The target was primosomal replication protein N, a bacterial protein that helps restart stalled DNA replication.

Target sequence: MNRLQLTASVVERAAVRYTPAGVPIASATLQHRTEVVEAGIPRQVEMTIEAVAAGDASGRLEQCELGVETLFTGFLAKKSRNARTLVFHITALQDIGKD

The binder was an 82-residue minibinder with this starting sequence: GVRITVRDPEAVALARRLWKERGKVRLIFRFIARRVGAEDEDAEDLTVAEEGDALVFEFDYEGEEEEEIDEEEFRAFIRRIA

In silico complex, binder last:
Amino acid sequence: MNRLQLTASVVERAAVRYTPAGVPIASATLQHRTEVVEAGIPRQVEMTIEAVAAGDASGRLEQCELGVETLFTGFLAKKSRNARTLVFHITALQDIGKD
Amino acid sequence: GVRITVRDPEAVALARRLWKERGKVRLIFRFIARRVGAEDEDAEDLTVAEEGDALVFEFDYEGEEEEEIDEEEFRAFIRRIA
Repeated sequence: MNRLQLTASVVERAAVRYTPAGVPIASATLQHRTEVVEAGIPRQVEMTIEAVAAGDASGRLEQCELGVETLFTGFLAKKSRNARTLVFHITALQDIGKD
Repeated sequence: GVRITVRDPEAVALARRLWKERGKVRLIFRFIARRVGAEDEDAEDLTVAEEGDALVFEFDYEGEEEEEIDEEEFRAFIRRIA
């Protein structure tokens, strides 16, 4: 199982890229801030993470309003076969605070 | 990543027209890969974006590198497959 859920906001987008098969790849930087309990201790987590979305998810990521909290679901993978950097591959998005 | 920028106005305009024809798009990607010493299978690791008036092909590798291709040769290739 490789599944990650984050609440985050899009703070930056790059130009949409296309694979040879014509699959659109949207790229964004997500900002995440939360408090978690670790070993019984509250901890603040504040970070940015690079994200991509392919196909149908790319359109949805492109439509996200900057700065609006959104629930992202996807998986983690290396940026490339030899990379140290991870990228969050978004497969689903949900608006938060609508329900 | 390793970036390959194509700026020739005619080549860019023609390539944009071919974007709707998936078979020809793959030929463009293979052309780019070959001109930077990659294999045909490596063309599947390329992506392309429009940046200003240019097309930028990129391998998403660690680091930042620019590679150049002969744009007159690319224009001739694009004309042939258009």

The site had two parts. One ran from target V16 to A21, with R17, Y18 and T19 in a strand, P20 and A21 in the loop beyond it, and I25 in a strand nearby. The other was the largely polar loop from K79 to T85. All structures and binding outcomes here came from computation, and none was measured in an experiment.

At the start, binder strand 2 lay along the target strand, with V48 hydrogen bonded backbone to backbone with Y18. Binder T47, A49, V56 and E58 surrounded target R17, and the like charge of binder R3 sat close by. Helices 2 and 3 met the target around P20, while binder D45, D60 and E62 reached the polar loop. Each trial was made from, and compared with, the best design up to that point, called the parent.

Trial 1 changed E to Q at position 44 and E to F at position 51, and predicted affinity decreased sharply. In the parent, E44 of helix 3 rested against target P20, and E51 of strand 2 grazed target R17. The variant could not be placed reliably on the target. Both changes removed a negative charge near a site rich in basic residues, which may have mattered, but their effects could not be separated.

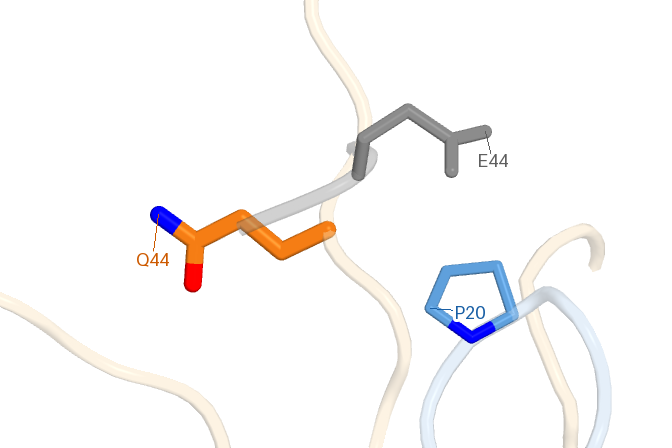
E to Q at position 44 near target P20, with the variant laid onto the parent's pose; in the close-ups, the old side chain is gray, the new one orange and target residues blue. Dashes in these pictures mark polar contacts in a single prediction; the text follows the consensus of the predictions, so the two can differ.

Trial 2, with R to S at position 22 and V to E at position 48, decreased predicted affinity. Binder R22 in helix 2 had hydrogen bonded to the backbone of target A21, and V48 had paired with Y18. No trustworthy pose emerged. Serine was probably too short to replace the arginine. Glutamate could still offer the backbone bond, but it favors strands less than valine does, so either change might have been responsible.

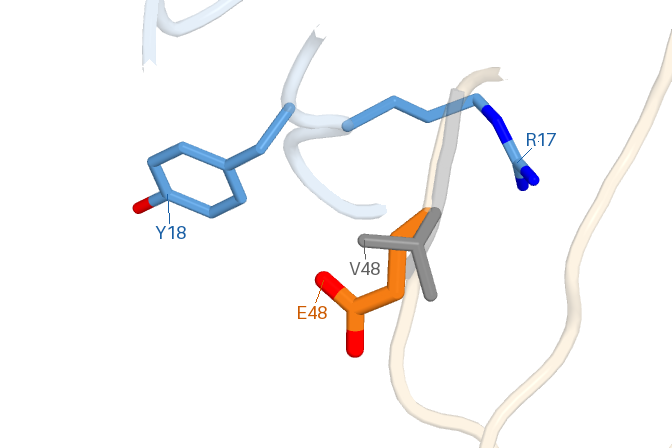
V to E at position 48 beside target R17 and Y18, with the variant laid onto the parent's pose.

In trial 3, F to A at position 29 and V to A at position 48 brought a large decrease in predicted affinity. The ring of F29, in helix 2, had lain against target T19 and P20, next to the strand pairing made by V48. The variant's position on the target was uncertain. Two alanines plausibly left too little nonpolar surface and a less stable strand.

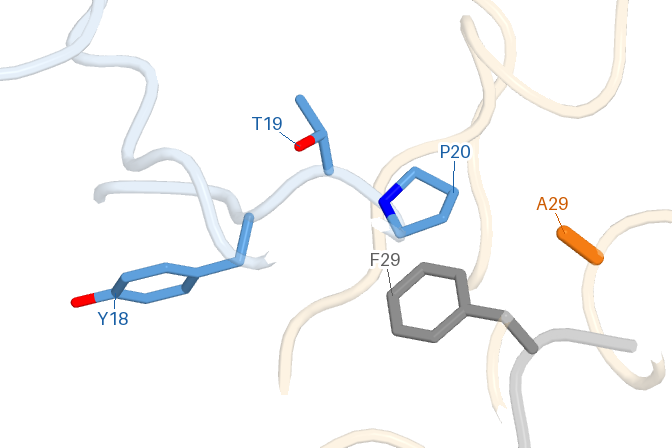
F to A at position 29, with target Y18, T19 and P20.

Trial 4 combined R to N at position 26 with E to D at position 44, and predicted affinity decreased. Binder R26 in helix 2 had leaned on target P20 and A21, and E44 on P20. This variant had no dependable pose. Long charged side chains can pack through their methylene groups, and both replacements were shorter and less suited to a helix. Keeping the negative charge at 44 was not enough in this pair.

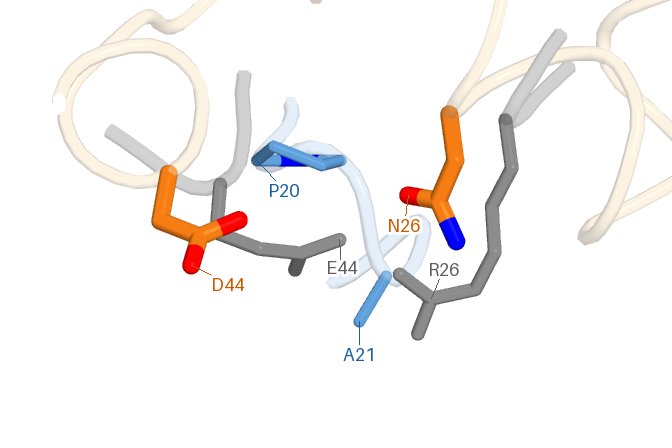
R to N at position 26 and E to D at position 44, near target P20 and A21.

Trial 5 changed D to P at position 60 and E to D at position 62, both in a binder loop. Predicted affinity increased. P60 kept the packing on target K79 and the backbone hydrogen bond to S80, and added packing on S80. D62 kept the contact with A83 and the bond to the R84 backbone, and gained hydrogen bonds to T85, including its backbone. Binder R26, meanwhile, lost its packing on P20. Proline may have stiffened the loop while the shorter acid fitted the target's hydrogen bond donors better, though neither change was tested alone. This variant became the parent.

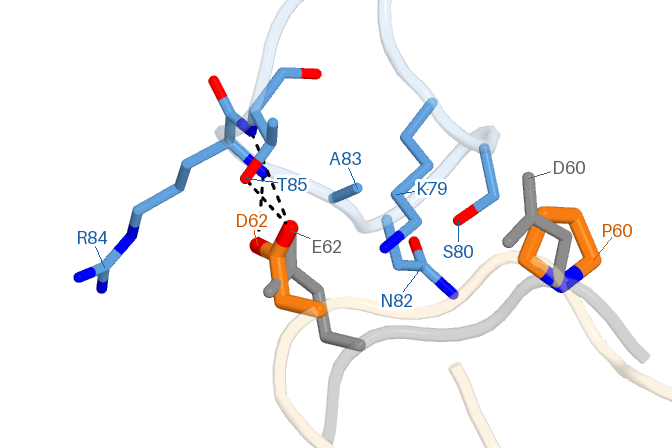
D to P at position 60 and E to D at position 62, with target K79, S80 and N82 to T85.

Trial 6 made F to W at position 29 and E to N at position 58, and predicted affinity decreased steeply. F29 had covered target T19 and P20, while E58 in strand 3 had packed against R17 and formed a salt bridge with it. The complex could no longer be modelled with confidence. Neutral asparagine could not form that salt bridge, and tryptophan needed more room, so there were two plausible causes.

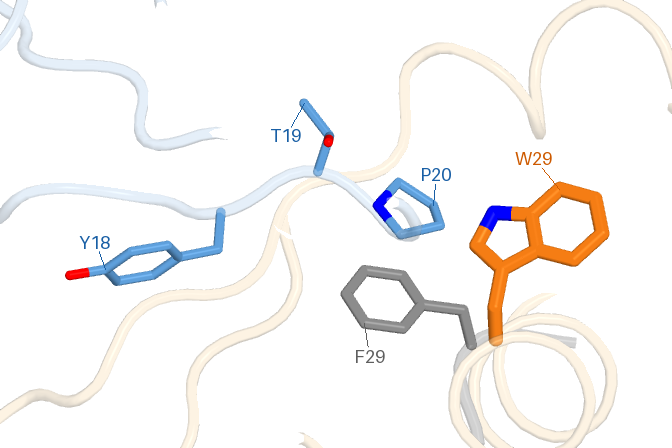
F to W at position 29, beside target Y18, T19 and P20.

With E to A at position 58 and D to S at position 62, trial 7 showed a large decrease in predicted affinity. These changes removed both the carboxylate paired with target R17 and the one bonded to R84 and T85, and the variant found no convincing placement. Weakening both parts of the site at once was a likely explanation.

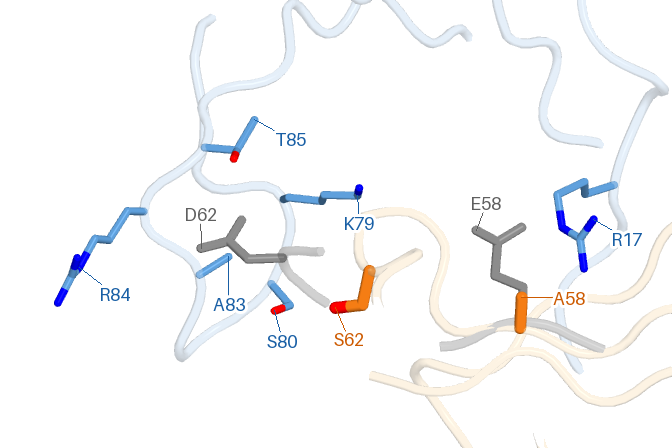
E to A at position 58 and D to S at position 62, laid onto the parent's pose, with target R17, K79, S80 and A83 to T85.

Trial 8 introduced E to L at position 44 and D to Y at position 62, and predicted affinity decreased greatly. In this parent E44 only brushed target P20, whereas D62 was closely engaged with A83, R84 and T85. The new pose was unreliable. A bulky, uncharged tyrosine seemed a poor substitute for a small hydrogen bond acceptor, although the leucine could also have contributed.

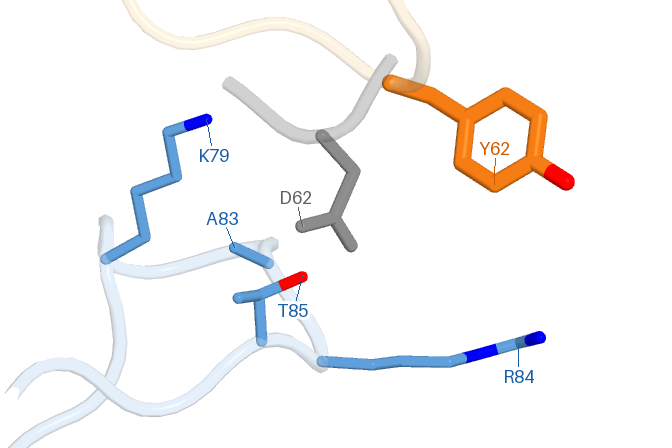
D to Y at position 62, laid onto the parent's pose, with target K79, A83, R84 and T85.

Trial 9 changed G to M at position 1 and E to L at position 50, leaving predicted affinity essentially unchanged. G1, at the start of strand 1, had just reached target K79, and methionine made no lasting contact. In strand 2, L50 grazed target A15 as E50 had. Binder R26 regained its packing on P20, with no evident net benefit. Both positions appeared peripheral, and the parent was kept.

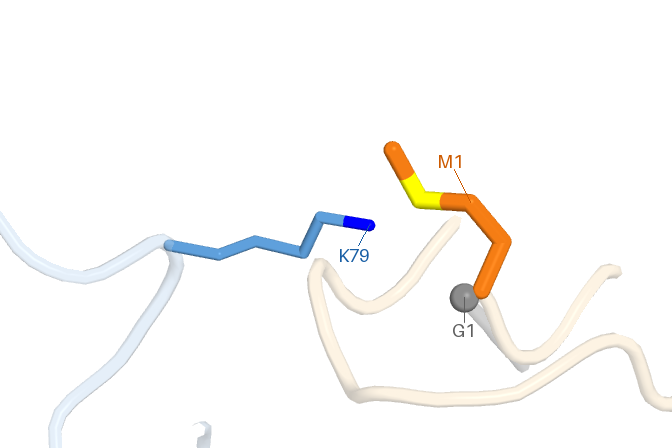
G to M at position 1, near target K79.

In trial 10, E to P at position 39 and A to F at position 43 increased predicted affinity. Position 39, in a loop, had no persistent target contact before or after. In helix 3, A43 had scarcely reached target P20, but F43 packed against it. Binder R26 also returned to P20, and the backbone of E41 gained a hydrogen bond to target R81. Aromatic rings stack well on proline, making F43 an attractive explanation, but P39 might have helped by shaping the loop. Both changes were carried forward.

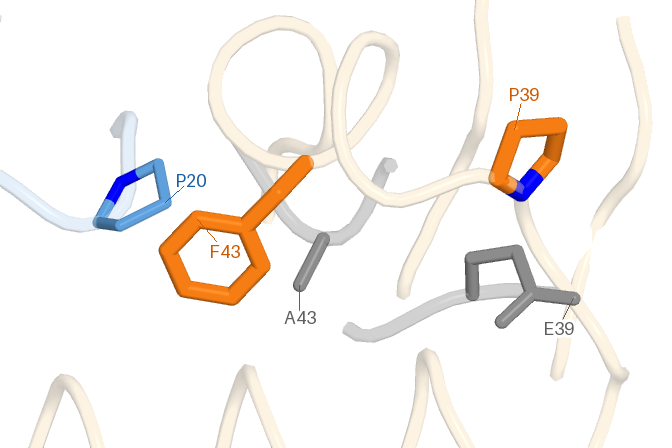
A to F at position 43 and E to P at position 39, with target P20.

Trial 11 made F to W at position 29 alone, and predicted affinity decreased. W29 packed on target T19 and P20 just as F29 had, so the contacts did not explain the loss. The larger ring may have fitted less comfortably. The milder result than in trial 6 suggested that the change at 58 had added to that earlier decrease, although the parents differed.

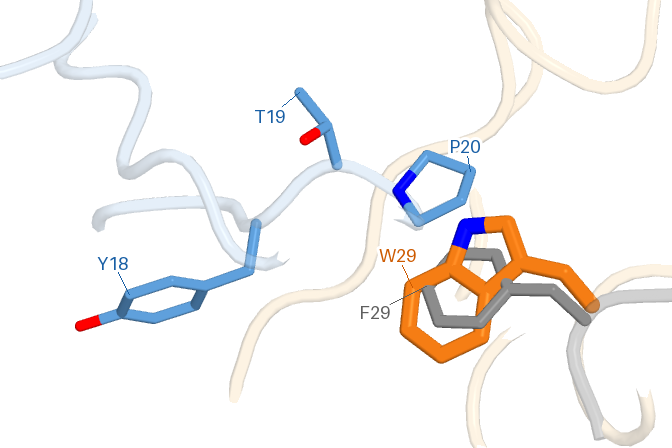
F to W at position 29, with target Y18, T19 and P20.

Trial 12 paired E to V at position 44 with D to Q at position 62, and the decrease in predicted affinity was large. E44 had only skimmed target P20, while D62 had bonded to R84 and T85. No pose could be assigned with confidence. Glutamine could hydrogen bond but was longer than aspartate and uncharged, and valine was a weaker helix former than glutamate. Either could have been costly.

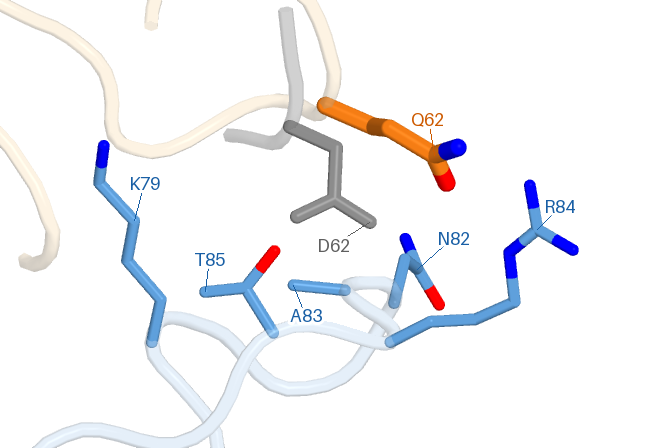
D to Q at position 62, with target K79 and N82 to T85.

Trial 13 changed only E to P at position 44, and predicted affinity decreased sharply. The variant's binding mode was uncertain, and losing a faint contact with target P20 hardly accounted for that. Proline lacks a backbone NH and may have distorted helix 3, next to F43. Every variant at 44 had fared worse, hinting at a structural or electrostatic role for the glutamate, but only this one isolated the position.

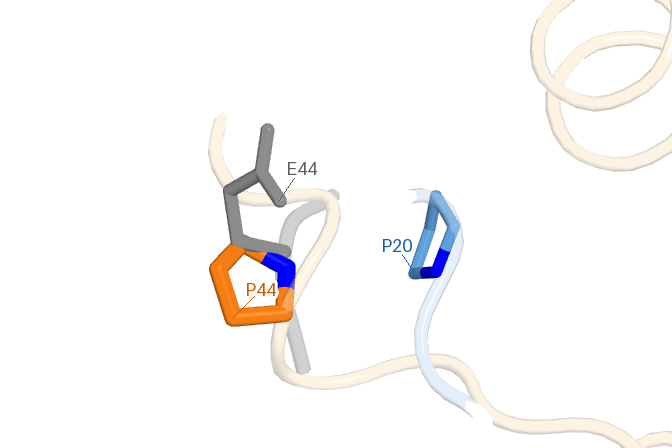
E to P at position 44, near target P20.

Trial 14, F to L at position 59, increased predicted affinity. Neither side chain at this strand 3 position made steady contact with the target, and the backbone bond from binder E41 to target R81 was lost, so the contacts offered no explanation. Leucine may have adjusted the binder's own packing between E58 and P60, both interface residues. The variant became the parent.

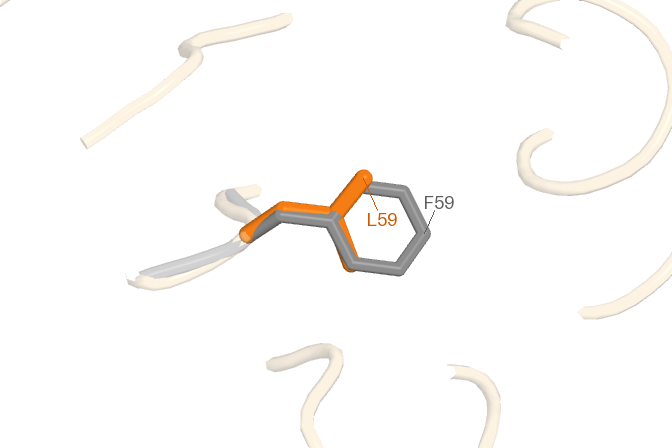
F to L at position 59, with no target residue close enough to draw.

In trial 15, F to M at position 29 caused a large decrease in predicted affinity. Methionine did not maintain the ring's contacts with target T19 and P20. Instead, binder W19 packed on both, and binder V25 on P20. Binder R26 left P20, E41 stopped packing on R81, and R3 moved away from R17. The binder appeared to have shifted on the target, suggesting that phenylalanine's rigid shape had helped to set its position.

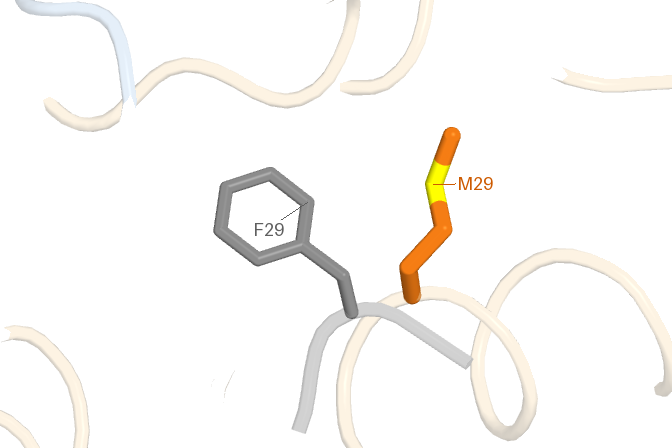
F to M at position 29, with the parent laid onto the new pose and no target residue close enough to draw.

Trial 16 changed F to Y at position 31 and I to V at position 69, and predicted affinity stayed about level. Position 31 in helix 2 and position 69 in a loop lacked lasting target contacts in both designs. These conservative changes were apparently tolerated, but they were not kept.

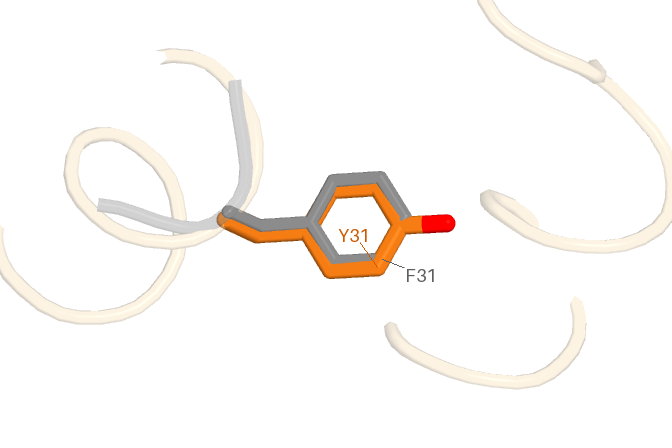
F to Y at position 31, with no target residue near enough to draw.

Trial 17 made V to Y at position 25 and D to A at position 62, and predicted affinity decreased. In helix 2, V25 had only grazed target P20, whereas Y25 packed on P20 and G22. Binder P60 also picked up packing on S80. A62, however, lost the aspartate's contacts with A83, R84 and T85. The lost hydrogen bonds probably outweighed the added packing, though the tyrosine's own effect remained unknown.

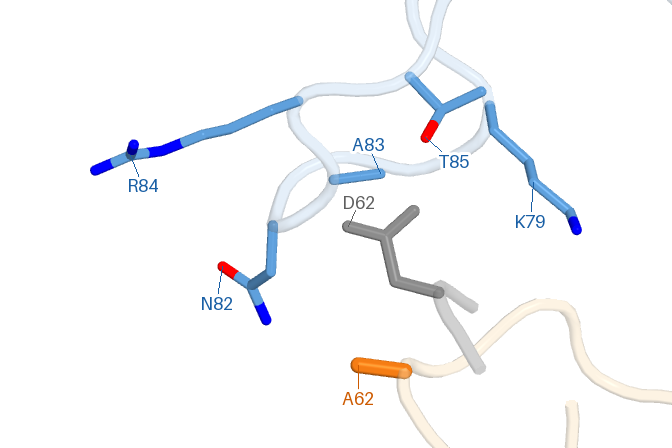
D to A at position 62, with target K79 and N82 to T85.

The best design overall came from trial 14. It carried E to P at position 39, A to F at position 43, F to L at position 59, D to P at position 60 and E to D at position 62. Its predicted affinity showed a large increase over the start, and its interface was modelled with confidence.

Final sequence: GVRITVRDPEAVALARRLWKERGKVRLIFRFIARRVGAPDEDFEDLTVAEEGDALVFELPYDGEEEEEIDEEEFRAFIRRIA

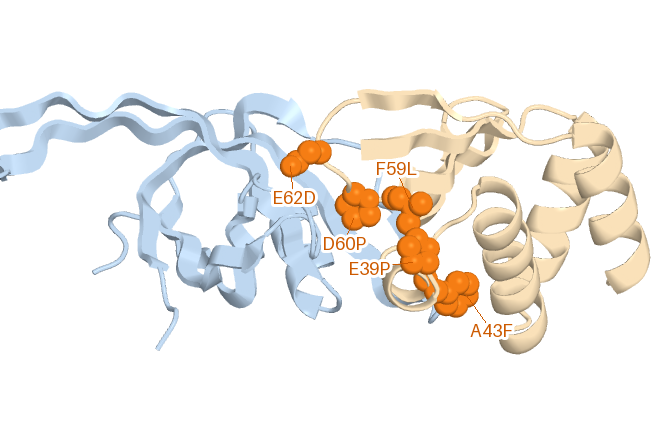
The whole final complex, with the target pale blue, the binder pale orange and side chains that differ from the start as orange spheres.

The predictions favored a binder that held both parts of the site. Along the target strand, the favored design paired V48 with Y18 and surrounded R17 with T47, A49, the backbone of V56 and salt bridges from E51 and E58. Around target P20, it used phenylalanine at 29 and 43, with the long side chain of R26 alongside. Position 29 was selective, since both tryptophan and methionine decreased predicted affinity on their own. At the polar loop, the preferred combination was proline at 60, against K79 and S80, and a short acid at 62, bonded to R84 and T85, while E41 packed on R81. Leucine at 59 helped without steady target contact.

The predictions argued against proline at 44 and against replacing F29. More tentatively, because the evidence came from paired changes, they also disfavored other replacements of E44, swapping out V48, shortening R22 or R26, and removing the acids at 51, 58 and 62.